Student: Which surface of the target does this nanobody cover?

The target is the transcription and mRNA export factor ENY2: MSHSHELVIKSSMSRPPPPPPPPPPTTNKDQQRQNPSLQEINIKLIQSGEKERLKELLRERLLECGWIDEMKALCRAFTRKKGRNNVTVDDLVHVISPKGRASIPDSVKAELLQRIRAFLASTAD

The starting nanobody is: QLQLVESGGGLVQAGGSMRLSCAASRNDSNFYMGWHRQAPGKQRELVAKIDSGGAFYADSVKGRFTISRDNTKNTVYLQMNSLKVEDTAVYYCAAFVLMDLEVYWGQGTQVTVSS

Backbone model:
């Protein structure tokens, strides 16, 4: 399984004007979590089951676009070149993982991003 | 695996400025990148984070700190101005990597603000 690929989003970093007046100064602190930490985002994904749903989606899209077959072909080529008795699983992971990350389609990345953003928006309400 | 290496910390006088850098070992599709800090005896807290929609800052640093990202160098920065003694902490870089669905942390860099 491929680990990850790069997210490069720069152009939307323009600074907005000052925000509108803050929400009421209530003492209940649940509403102050509208901008969760990175660790809190991960926890929300795990506890809701959304992390597992996102992993399943990723697997489906990679299968549909032929990514899995491409990785298998790369593994076979590397093993053939080195000889099967000279290749460990760690060797394959080390060589194949960067190539796998680089070959993930932008459409798959965009779909995952959209799902995560939608999930976070729904939990912020 | 993704490695995050912070740099730029150290000793600075109150009212001074400092810039932290966090270099990522690979150019991943990061959903969020951010800075957290942990002062002695306190829990780690979010300082600033940045994504495709913009930057967010904790109230305690708004107007003084600026987060930015240079994707050509796989680096995120935290510009810290008008530093106060209460900004003293270990500062940690963090990234939520999209394809891993995991959060990665740097080892931290000490920032000490003296009066």
């Amino acid at each position: 399984m491929s680990h990850s690929h790069e997210l490069v989003i720069k152009s939307s970093m323009s600074r907005p004007p000052p925000p509108p007046p803050p929400p009421p100064p209530t003492t209940n602190k649940d509403q102050q979590r509208q901008n969760p930490s990175l660790q809190e985002i991960n926890i929300k994904l795990i506890q809701s089951g959304e992390k597992e749903r996102l992993k399943e989606l990723l697997r489906e899209r990679l299968l549909e676009c032929g990514w899995i077959d491409e990785m298998k072909a790369l593994c076979r080529a590397f093993t053939r070149k080195k000889g099967r008795n000279n290749v460990t699983v760690d060797d394959l992971v080390h060589v194949i993982s960067p190539k796998g990350r680089a070959s993930i389609p932008d459409s798959v990345k965009a779909e995952l991003l959209q799902r995560i953003r939608a999930f976070l928006a729904s939990t912020a309400d | 695996q993704l490695q995050l290496v912070e740099s730029g910390g150290g000793l600075v006088q109150a009212g001074g400025s400092m810039r932290l850098s966090c270099a990522a070992s690979r150019n991943d599709s990061n959903f969020y990148m951010g800075w957290h800090r942990q002062a002695p005896g306190k829990q780690r807290e979010l300082v600033a984070k940045i994504d495709s929609g913009g930057a967010f800052y904790a109230d305690s640093v708004k107007g003084r700190f600026t987060i930015s990202r240079d994707n050509t160098k796989n680096t995120v920065y935290l510009q810290m101005n008008s530093l106060k003694v209460e900004d003293t902490a270990v500062y940690y870089c963090a990234a939520f990597v999209l394809m891993d669905l995991e959060v990665y942390w740097g080892q931290g860099t000490q920032v000490t603000v003296s009066s």

Tutor: It covers a largely helical surface, where the target's hydrophobic Leu38, Ile41, Leu113 and Ile116 lie among the positively charged Lys51, Lys109 and Arg117. All structures and outcomes here are computed, with no experiment behind them. Numbering is sequential along each chain and follows no antibody scheme. The baseline is the best design so far.

Student: What impact does S29Q/L98H have on binding strength?

Tutor: Predicted strength falls sharply. In the baseline, CDR1's Ser29 grazes target Lys109, while CDR3's Leu98 rests against target Lys109 and Leu113. The variant has no reliable pose. Histidine may suit that greasy contact poorly, but the two substitutions can't be judged separately.

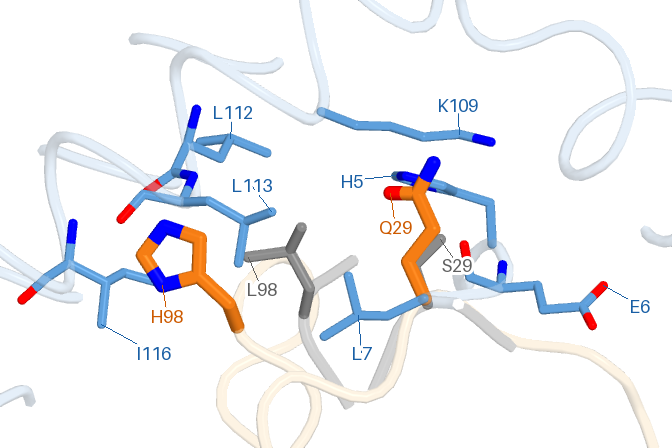
S29Q/L98H overlaid on the baseline pose, with old side chains gray, new ones orange and target residues, including Lys109 and Leu113, blue. The close-ups each come from a single predicted structure, whose polar contacts are dashed; the text follows the consensus of the predictions, so the two can differ.

Student: How's binding affected by S29D/F56Y?

Tutor: Positively, in the prediction, and both substitutions carry forward. Asp29 packs against target Lys109 and forms a salt bridge that serine couldn't. In CDR2, Tyr56 keeps phenylalanine's contact with target Asn35. The pose shifts too, bringing binder Phe96 onto target Ile41. The charge pair is a plausible cause, though it isn't isolated.

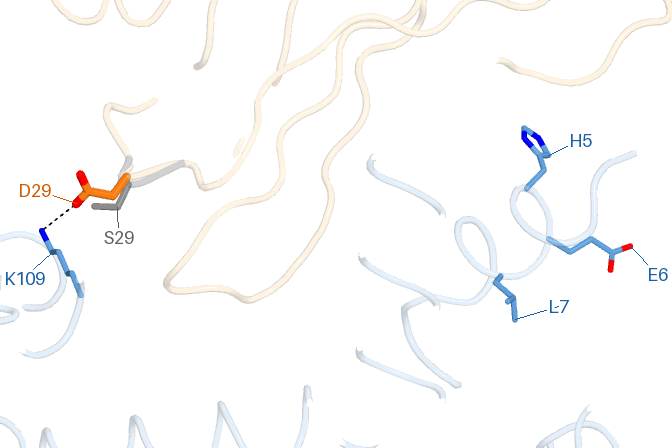
S29D with target His5, Glu6, Leu7 and Lys109.

Student: Does F96E/L98W help or hurt?

Tutor: It hurts predicted binding badly. CDR3's Phe96 lies against target Leu38, Ile41 and Leu45, and its neighbour Leu98 against target Lys109 and Leu112. The variant can't be placed with confidence. Burying a charge among hydrophobic residues could be costly, as could tryptophan's bulk.

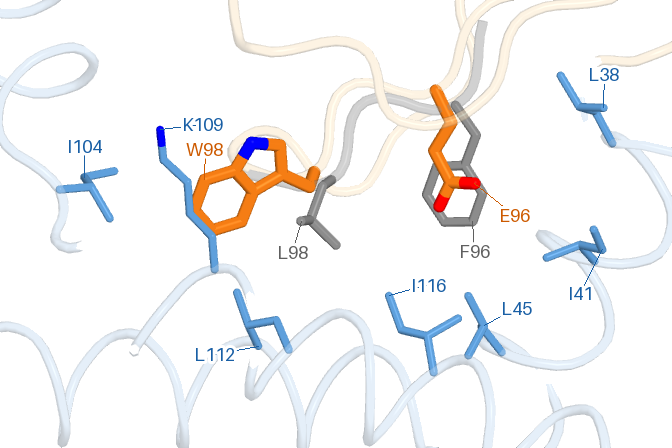
F96E/L98W on the baseline pose, with target Leu38, Ile41, Leu45, Lys109 and Leu112.

Student: Where does Y32I stand relative to the baseline?

Tutor: Ahead in predicted binding, so it becomes the baseline. CDR1's Tyr32 touches target Leu38 and Ile41, whereas isoleucine touches only Leu38. The pose moves, and binder Phe96 loses target Leu38. Lost contacts hardly explain a gain, but a smaller side chain may let the surfaces settle together more comfortably.

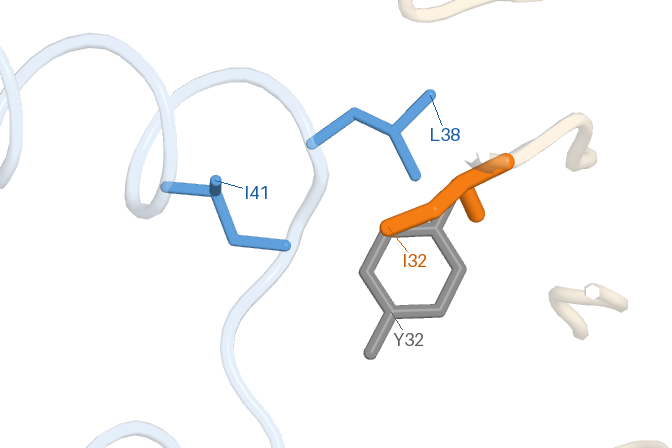
Y32I with target Leu38 and Ile41, the old binder overlaid on the new pose.

Student: Does L98Q/E102W improve binding?

Tutor: No, modelled binding declines steeply. Baseline Leu98 contacts target Lys109, Leu112 and Leu113, and CDR3's Glu102 forms a salt bridge with target Lys51. No dependable pose emerges for the variant. It gives up a hydrophobic side chain and a charge together, so either could matter.

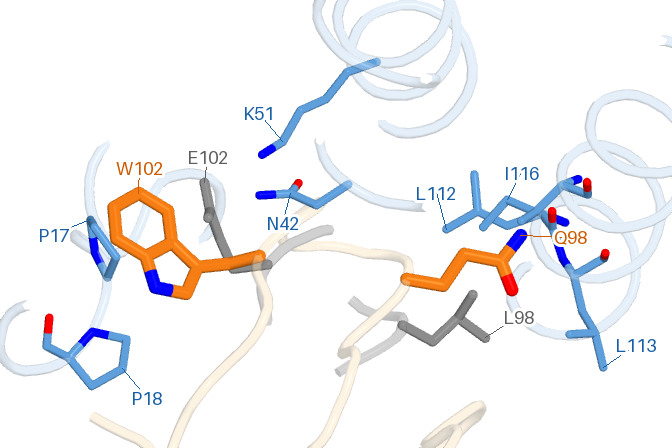
L98Q/E102W on the baseline pose, with target Lys51, Leu112 and Leu113.

Student: What does F31L/L101D do to binding strength?

Tutor: Computed strength drops greatly. CDR1's Phe31 covers target Leu113, Ile116 and Arg117. CDR3's Leu101 sits against target Lys51, Leu54 and Lys55, and its backbone hydrogen bonds to that Lys51. The variant has no trustworthy pose. Aspartate may be a poor partner for leucine and the lysines' carbon stems, despite the nearby positive charges, but losing the binder's ring could also contribute.

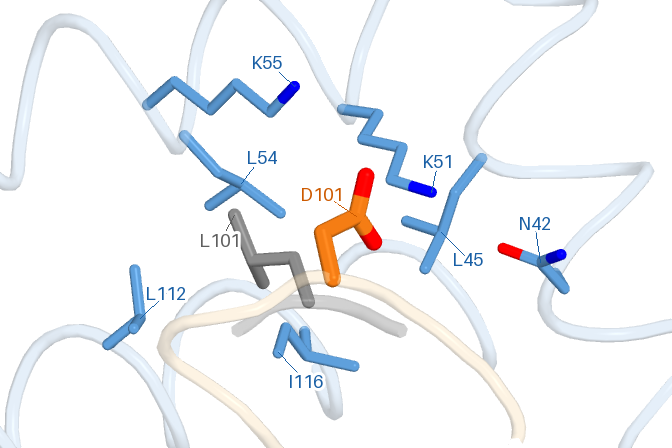
L101D on the baseline pose, with target Lys51, Leu54 and Lys55.

Student: How's binding affected by G53V?

Tutor: It isn't, really, in the prediction. CDR2's Gly53 only brushes target Arg117, and valine packs against it in a shifted pose. The added contact brings no clear benefit, so glycine stays.

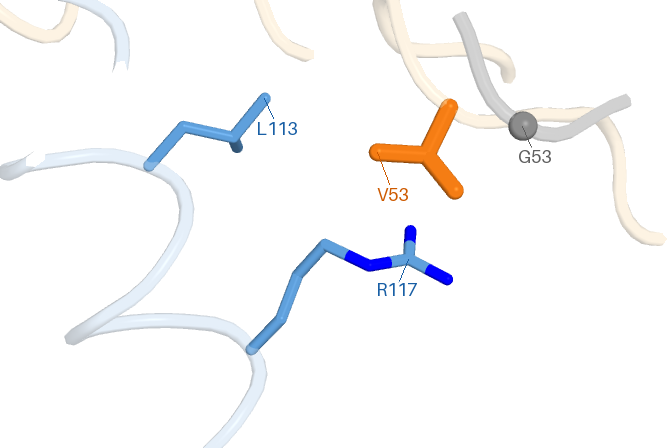
G53V with target Leu113 and Arg117.

Student: Does L101Y/V103Y help or hurt?

Tutor: It's predicted to hurt severely. Binder Leu101 fits against target Lys51, Leu54 and Lys55, while Val103, also in CDR3, meets target Leu38 and Asn42. With tyrosines there, the binder finds no convincing placement. One or both rings may be too large for these sites.

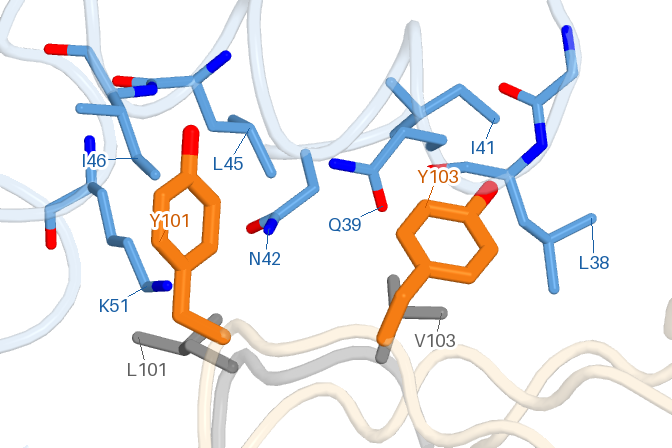
L101Y/V103Y on the baseline pose, with target Leu38, Asn42 and Lys51.

Student: Where does L98Q alone stand?

Tutor: Level with the baseline in modelled binding, and it isn't kept. Leucine packs against target Lys109, Leu112 and Leu113, while glutamine only skims target Leu112, Leu113 and Ile116. As the pose adjusts, binder Phe96 loses target Ile41, but binder Phe31 gains target Leu120 and binder Met99 gains target Leu58 and Leu112, perhaps compensating. This suggests that the L98Q/E102W decline comes from E102W or from the pairing.

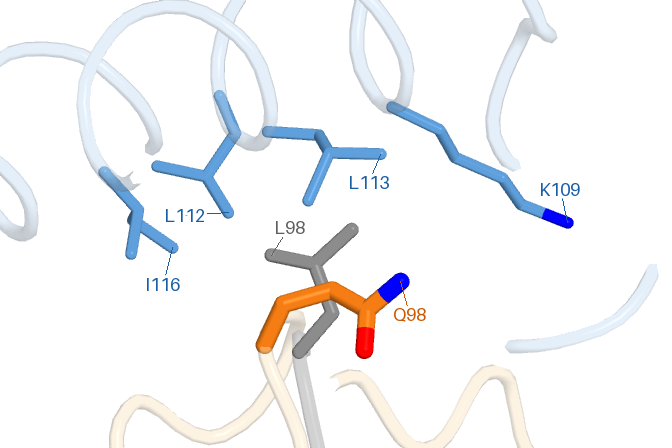
L98Q with target Lys109, Leu112, Leu113 and Ile116.

Student: Does S52R improve binding?

Tutor: No, predicted binding is on a par. CDR2's Ser52 hydrogen bonds to target Arg117, while arginine instead leans on target Leu113 as the pose shifts. One contact may offset the other, and serine stays.

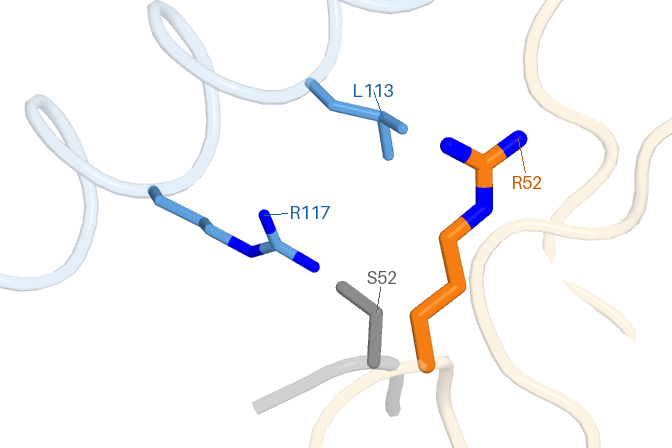
S52R with target Leu113 and Arg117.

Student: What is the impact of I32W?

Tutor: Expected binding strength decreases. Binder Ile32 touches just target Leu38, and tryptophan also reaches target Ile41, Ile116 and Leu120. In the altered pose, binder Lys49 loses target Leu38, while binder Met99 gains target Leu58. Isoleucine outperforms both tyrosine and tryptophan here, which suggests that compact fit matters more than reach.

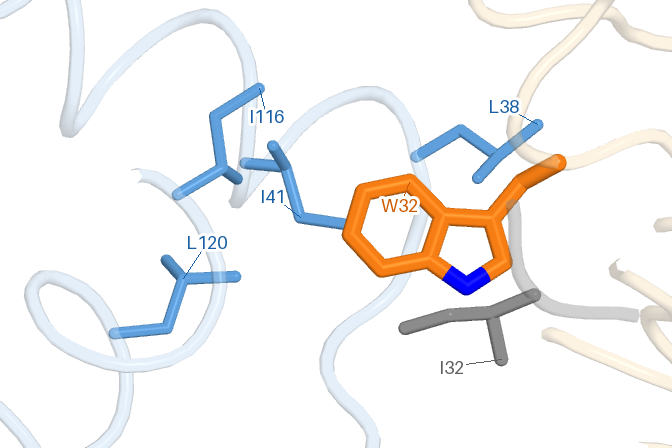
I32W with target Leu38, Ile41, Ile116 and Leu120.

Student: How's binding affected by A94F/F96I?

Tutor: Very negatively, by prediction. In CDR3, Ala94 lies at the edge of target Leu38, and Phe96 contacts target Ile41, Leu45 and Ile116. The variant's placement is too uncertain to give contacts. A ring at 94 may crowd the interface, or isoleucine may fail to fill the space at 96.

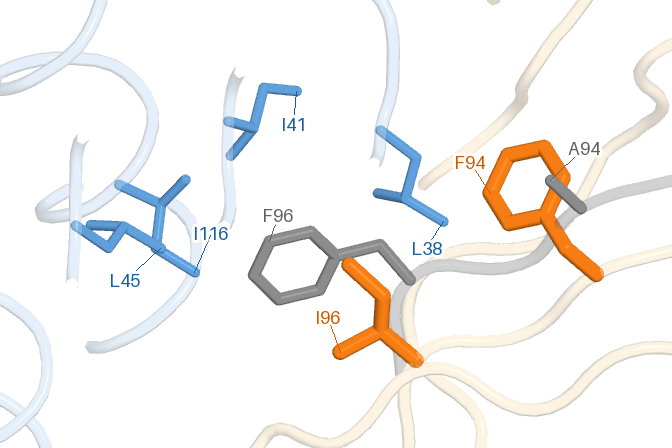
A94F/F96I with target Leu38, Ile41, Leu45 and Ile116.

Student: Does M99L/V103L help or hurt?

Tutor: It helps computed binding, and both CDR3 substitutions join the baseline. Leu99 keeps methionine's contacts with target Ile104 and Lys109. Leu103 keeps valine's with target Leu38 and Asn42, and adds Gln39. The pose shifts, with binder Phe31 gaining target Leu120 and binder Phe96 losing target Ile41. Modest reshaping that preserves hydrophobic character may improve the fit, though neither substitution earns the credit alone.

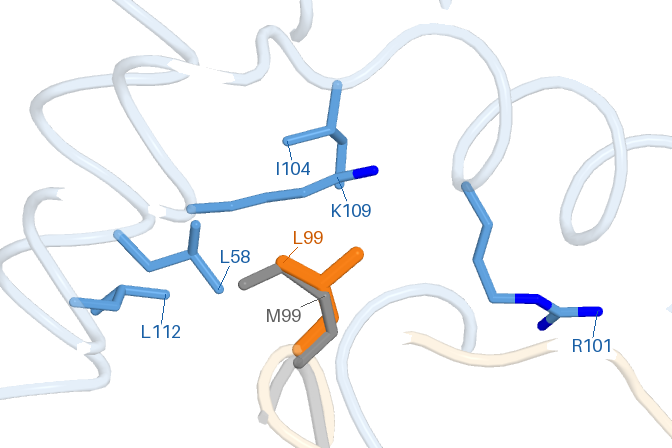
M99L with target Leu58, Ile104, Lys109 and Leu112.

Student: Where does E102D stand against that baseline?

Tutor: Level in predicted binding, so glutamate stays. The shorter aspartate still forms the salt bridge with target Lys51, although the pose moves and binder Leu101 no longer packs against that lysine. Either acid seems to serve.

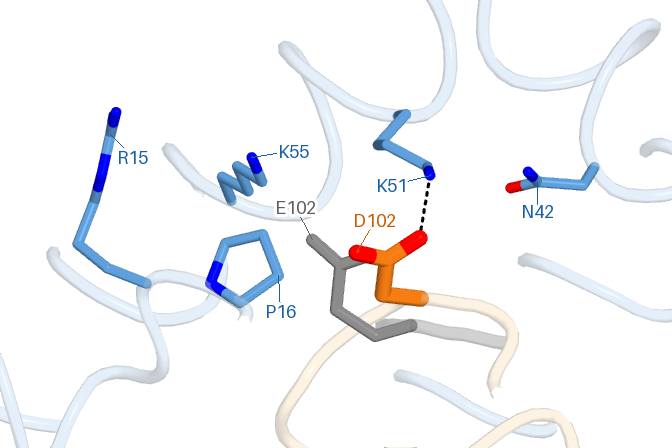
E102D with target Arg15, Asn42, Lys51 and Lys55.

Student: Does S52A/E102D improve binding?

Tutor: No, modelled binding is comparable, and the baseline holds. Asp102 again preserves the bridge to target Lys51, while binder Leu101 loses its packing there. Ala52 gives up serine's hydrogen bond and scarcely reaches target Arg117. Together with S52R, this suggests that the bond is dispensable.

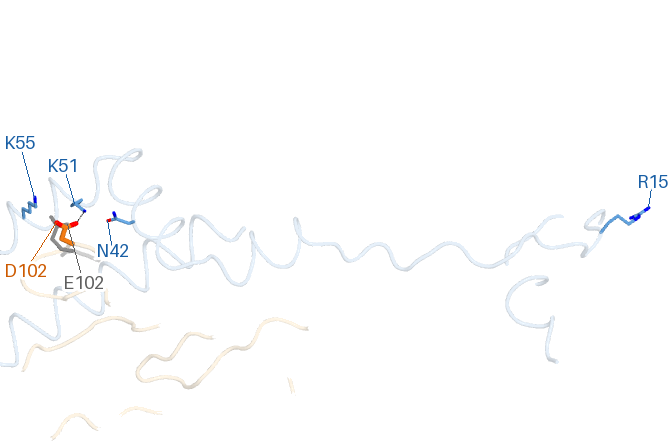
E102D with target Lys51 and Lys55, alongside Arg15 and Asn42.

Student: How does L103Y change binding strength?

Tutor: Predicted strength decreases sharply. Tyrosine touches target Leu38, Gln39 and Asn42, just as leucine does. The pose shifts, with binder Phe96 regaining target Ile41, and framework Gln43 and Arg44 meeting target Thr27 and Pro24, respectively. These contacts don't explain the loss. The ring may force a poorer orientation, which would also fit the L101Y/V103Y result.

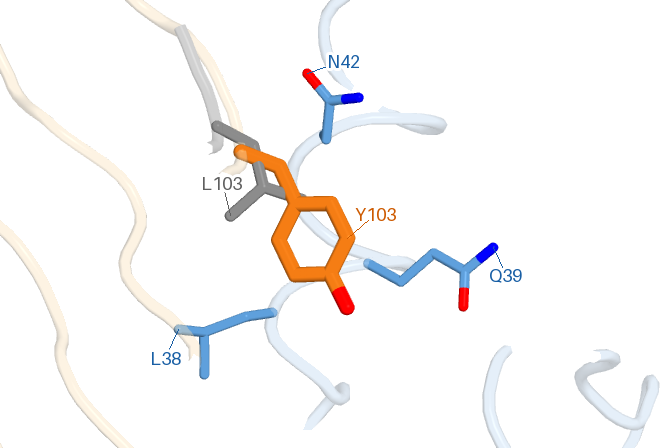
L103Y with target Leu38, Gln39 and Asn42.

Student: How's binding affected by F31Y/E102Y?

Tutor: Negatively, as modelled. Binder Phe31 lies on target Leu113, Ile116 and Leu120, but tyrosine holds no stable contact. Tyr102 loses the salt bridge and only grazes target Lys51. In the shifted pose, binder Asp29 nears the like-charged target Asp106, and binder Leu98 leaves target Lys109. Binder Ile32 gains target Leu113 and binder Asp51 pairs with target Arg117, apparently without making up the difference. Either substitution could be responsible.

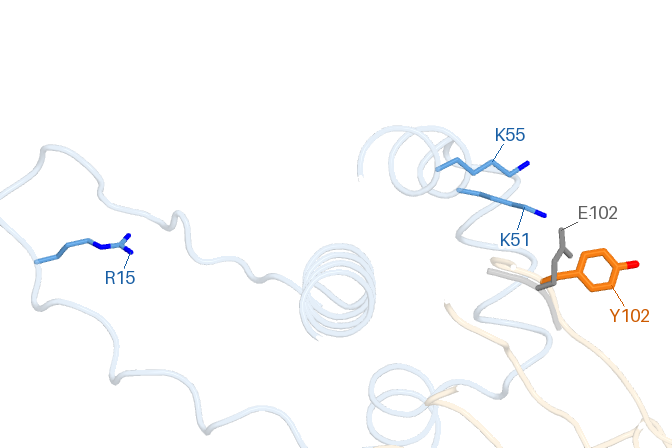
E102Y with target Arg15, Lys51 and Lys55.

Student: Does D28I/E102N help or hurt?

Tutor: It hurts predicted binding. CDR1's Asp28 just brushes target Arg101, and isoleucine finds no lasting partner. Asn102 replaces the salt bridge to target Lys51 with a hydrogen bond. As the pose moves, binder Asp29 loses its packing and bridge with target Lys109, which binder Asn30 now touches. Binder Ile32 and Asp51 replace Phe31 on target Leu113. Losing the charge pairs may explain the decline, but neither substitution is isolated.

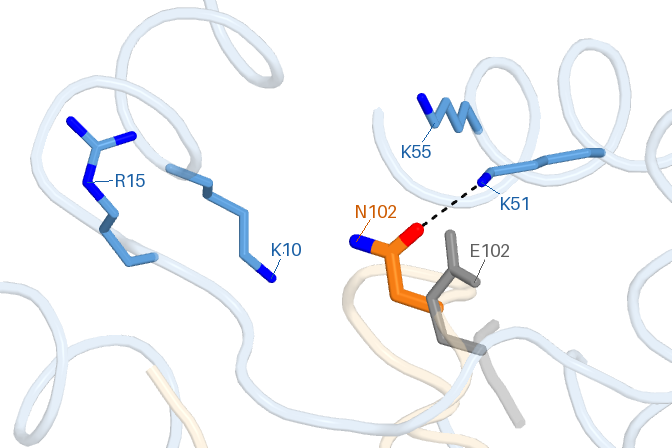
E102N with target Lys10, Arg15, Lys51 and Lys55.

Student: Where does Y56N/D100F stand?

Tutor: Far behind the baseline in computed binding. Asn56 retains little of tyrosine's contact with target Asn35. CDR3's Asp100 has no steady partner, while phenylalanine reaches target Arg15. The pose changes: binder Phe31 loses target Leu120, and binder Lys49 trades packing against target Asn35 for a hydrogen bond. The backbone of binder Tyr57 also bonds to that asparagine, and binder Asp51 bridges to target Arg117. The new polar contacts may not repay the lost packing, though the size of the drop remains unexplained.

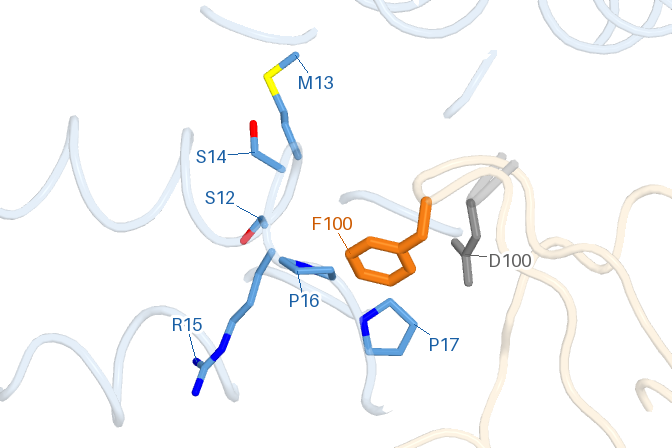
D100F with target Ser14, Arg15 and Pro16.

Student: Which design is best overall?

Tutor: The one carrying S29D/Y32I/F56Y/M99L/V103L. Its predicted binding is far better than the starting design's, and its interface is modelled with confidence.

Its sequence is: QLQLVESGGGLVQAGGSMRLSCAASRNDDNFIMGWHRQAPGKQRELVAKIDSGGAYYADSVKGRFTISRDNTKNTVYLQMNSLKVEDTAVYYCAAFVLLDLELYWGQGTQVTVSS

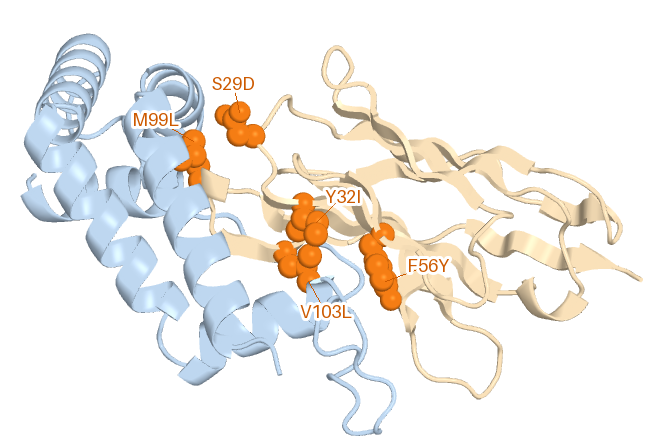
The final complex, with the target pale blue, the binder pale orange and side chains that differ from the start as orange spheres.

Student: What does this target want from a binder?

Tutor: The predictions favor a closely fitted hydrophobic core flanked by acids. Around target Leu38, they prefer aliphatic side chains, binder Ile32 and Leu103, to the aromatic ones tried. Binder Phe31 covers target Leu113, Ile116 and Leu120, binder Phe96 meets target Asn42 and Leu45, and binder Leu101 lies along target Lys51, Leu54 and Lys55. Those look worth keeping, although each is only ever replaced alongside another substitution. Binder Leu99 on target Ile104 and binder Tyr56 on target Asn35 extend the packing.

For charge, they favor binder Asp29 facing target Lys109, and either acid at binder position 102 facing target Lys51. Binder positions 52, 53 and 98 tolerate some change. They argue against large rings at binder positions 32 and 103 and, less directly, against acids at 96 or 101 and losing the charge at 102. Extra contacts alone are no reason to expect stronger binding.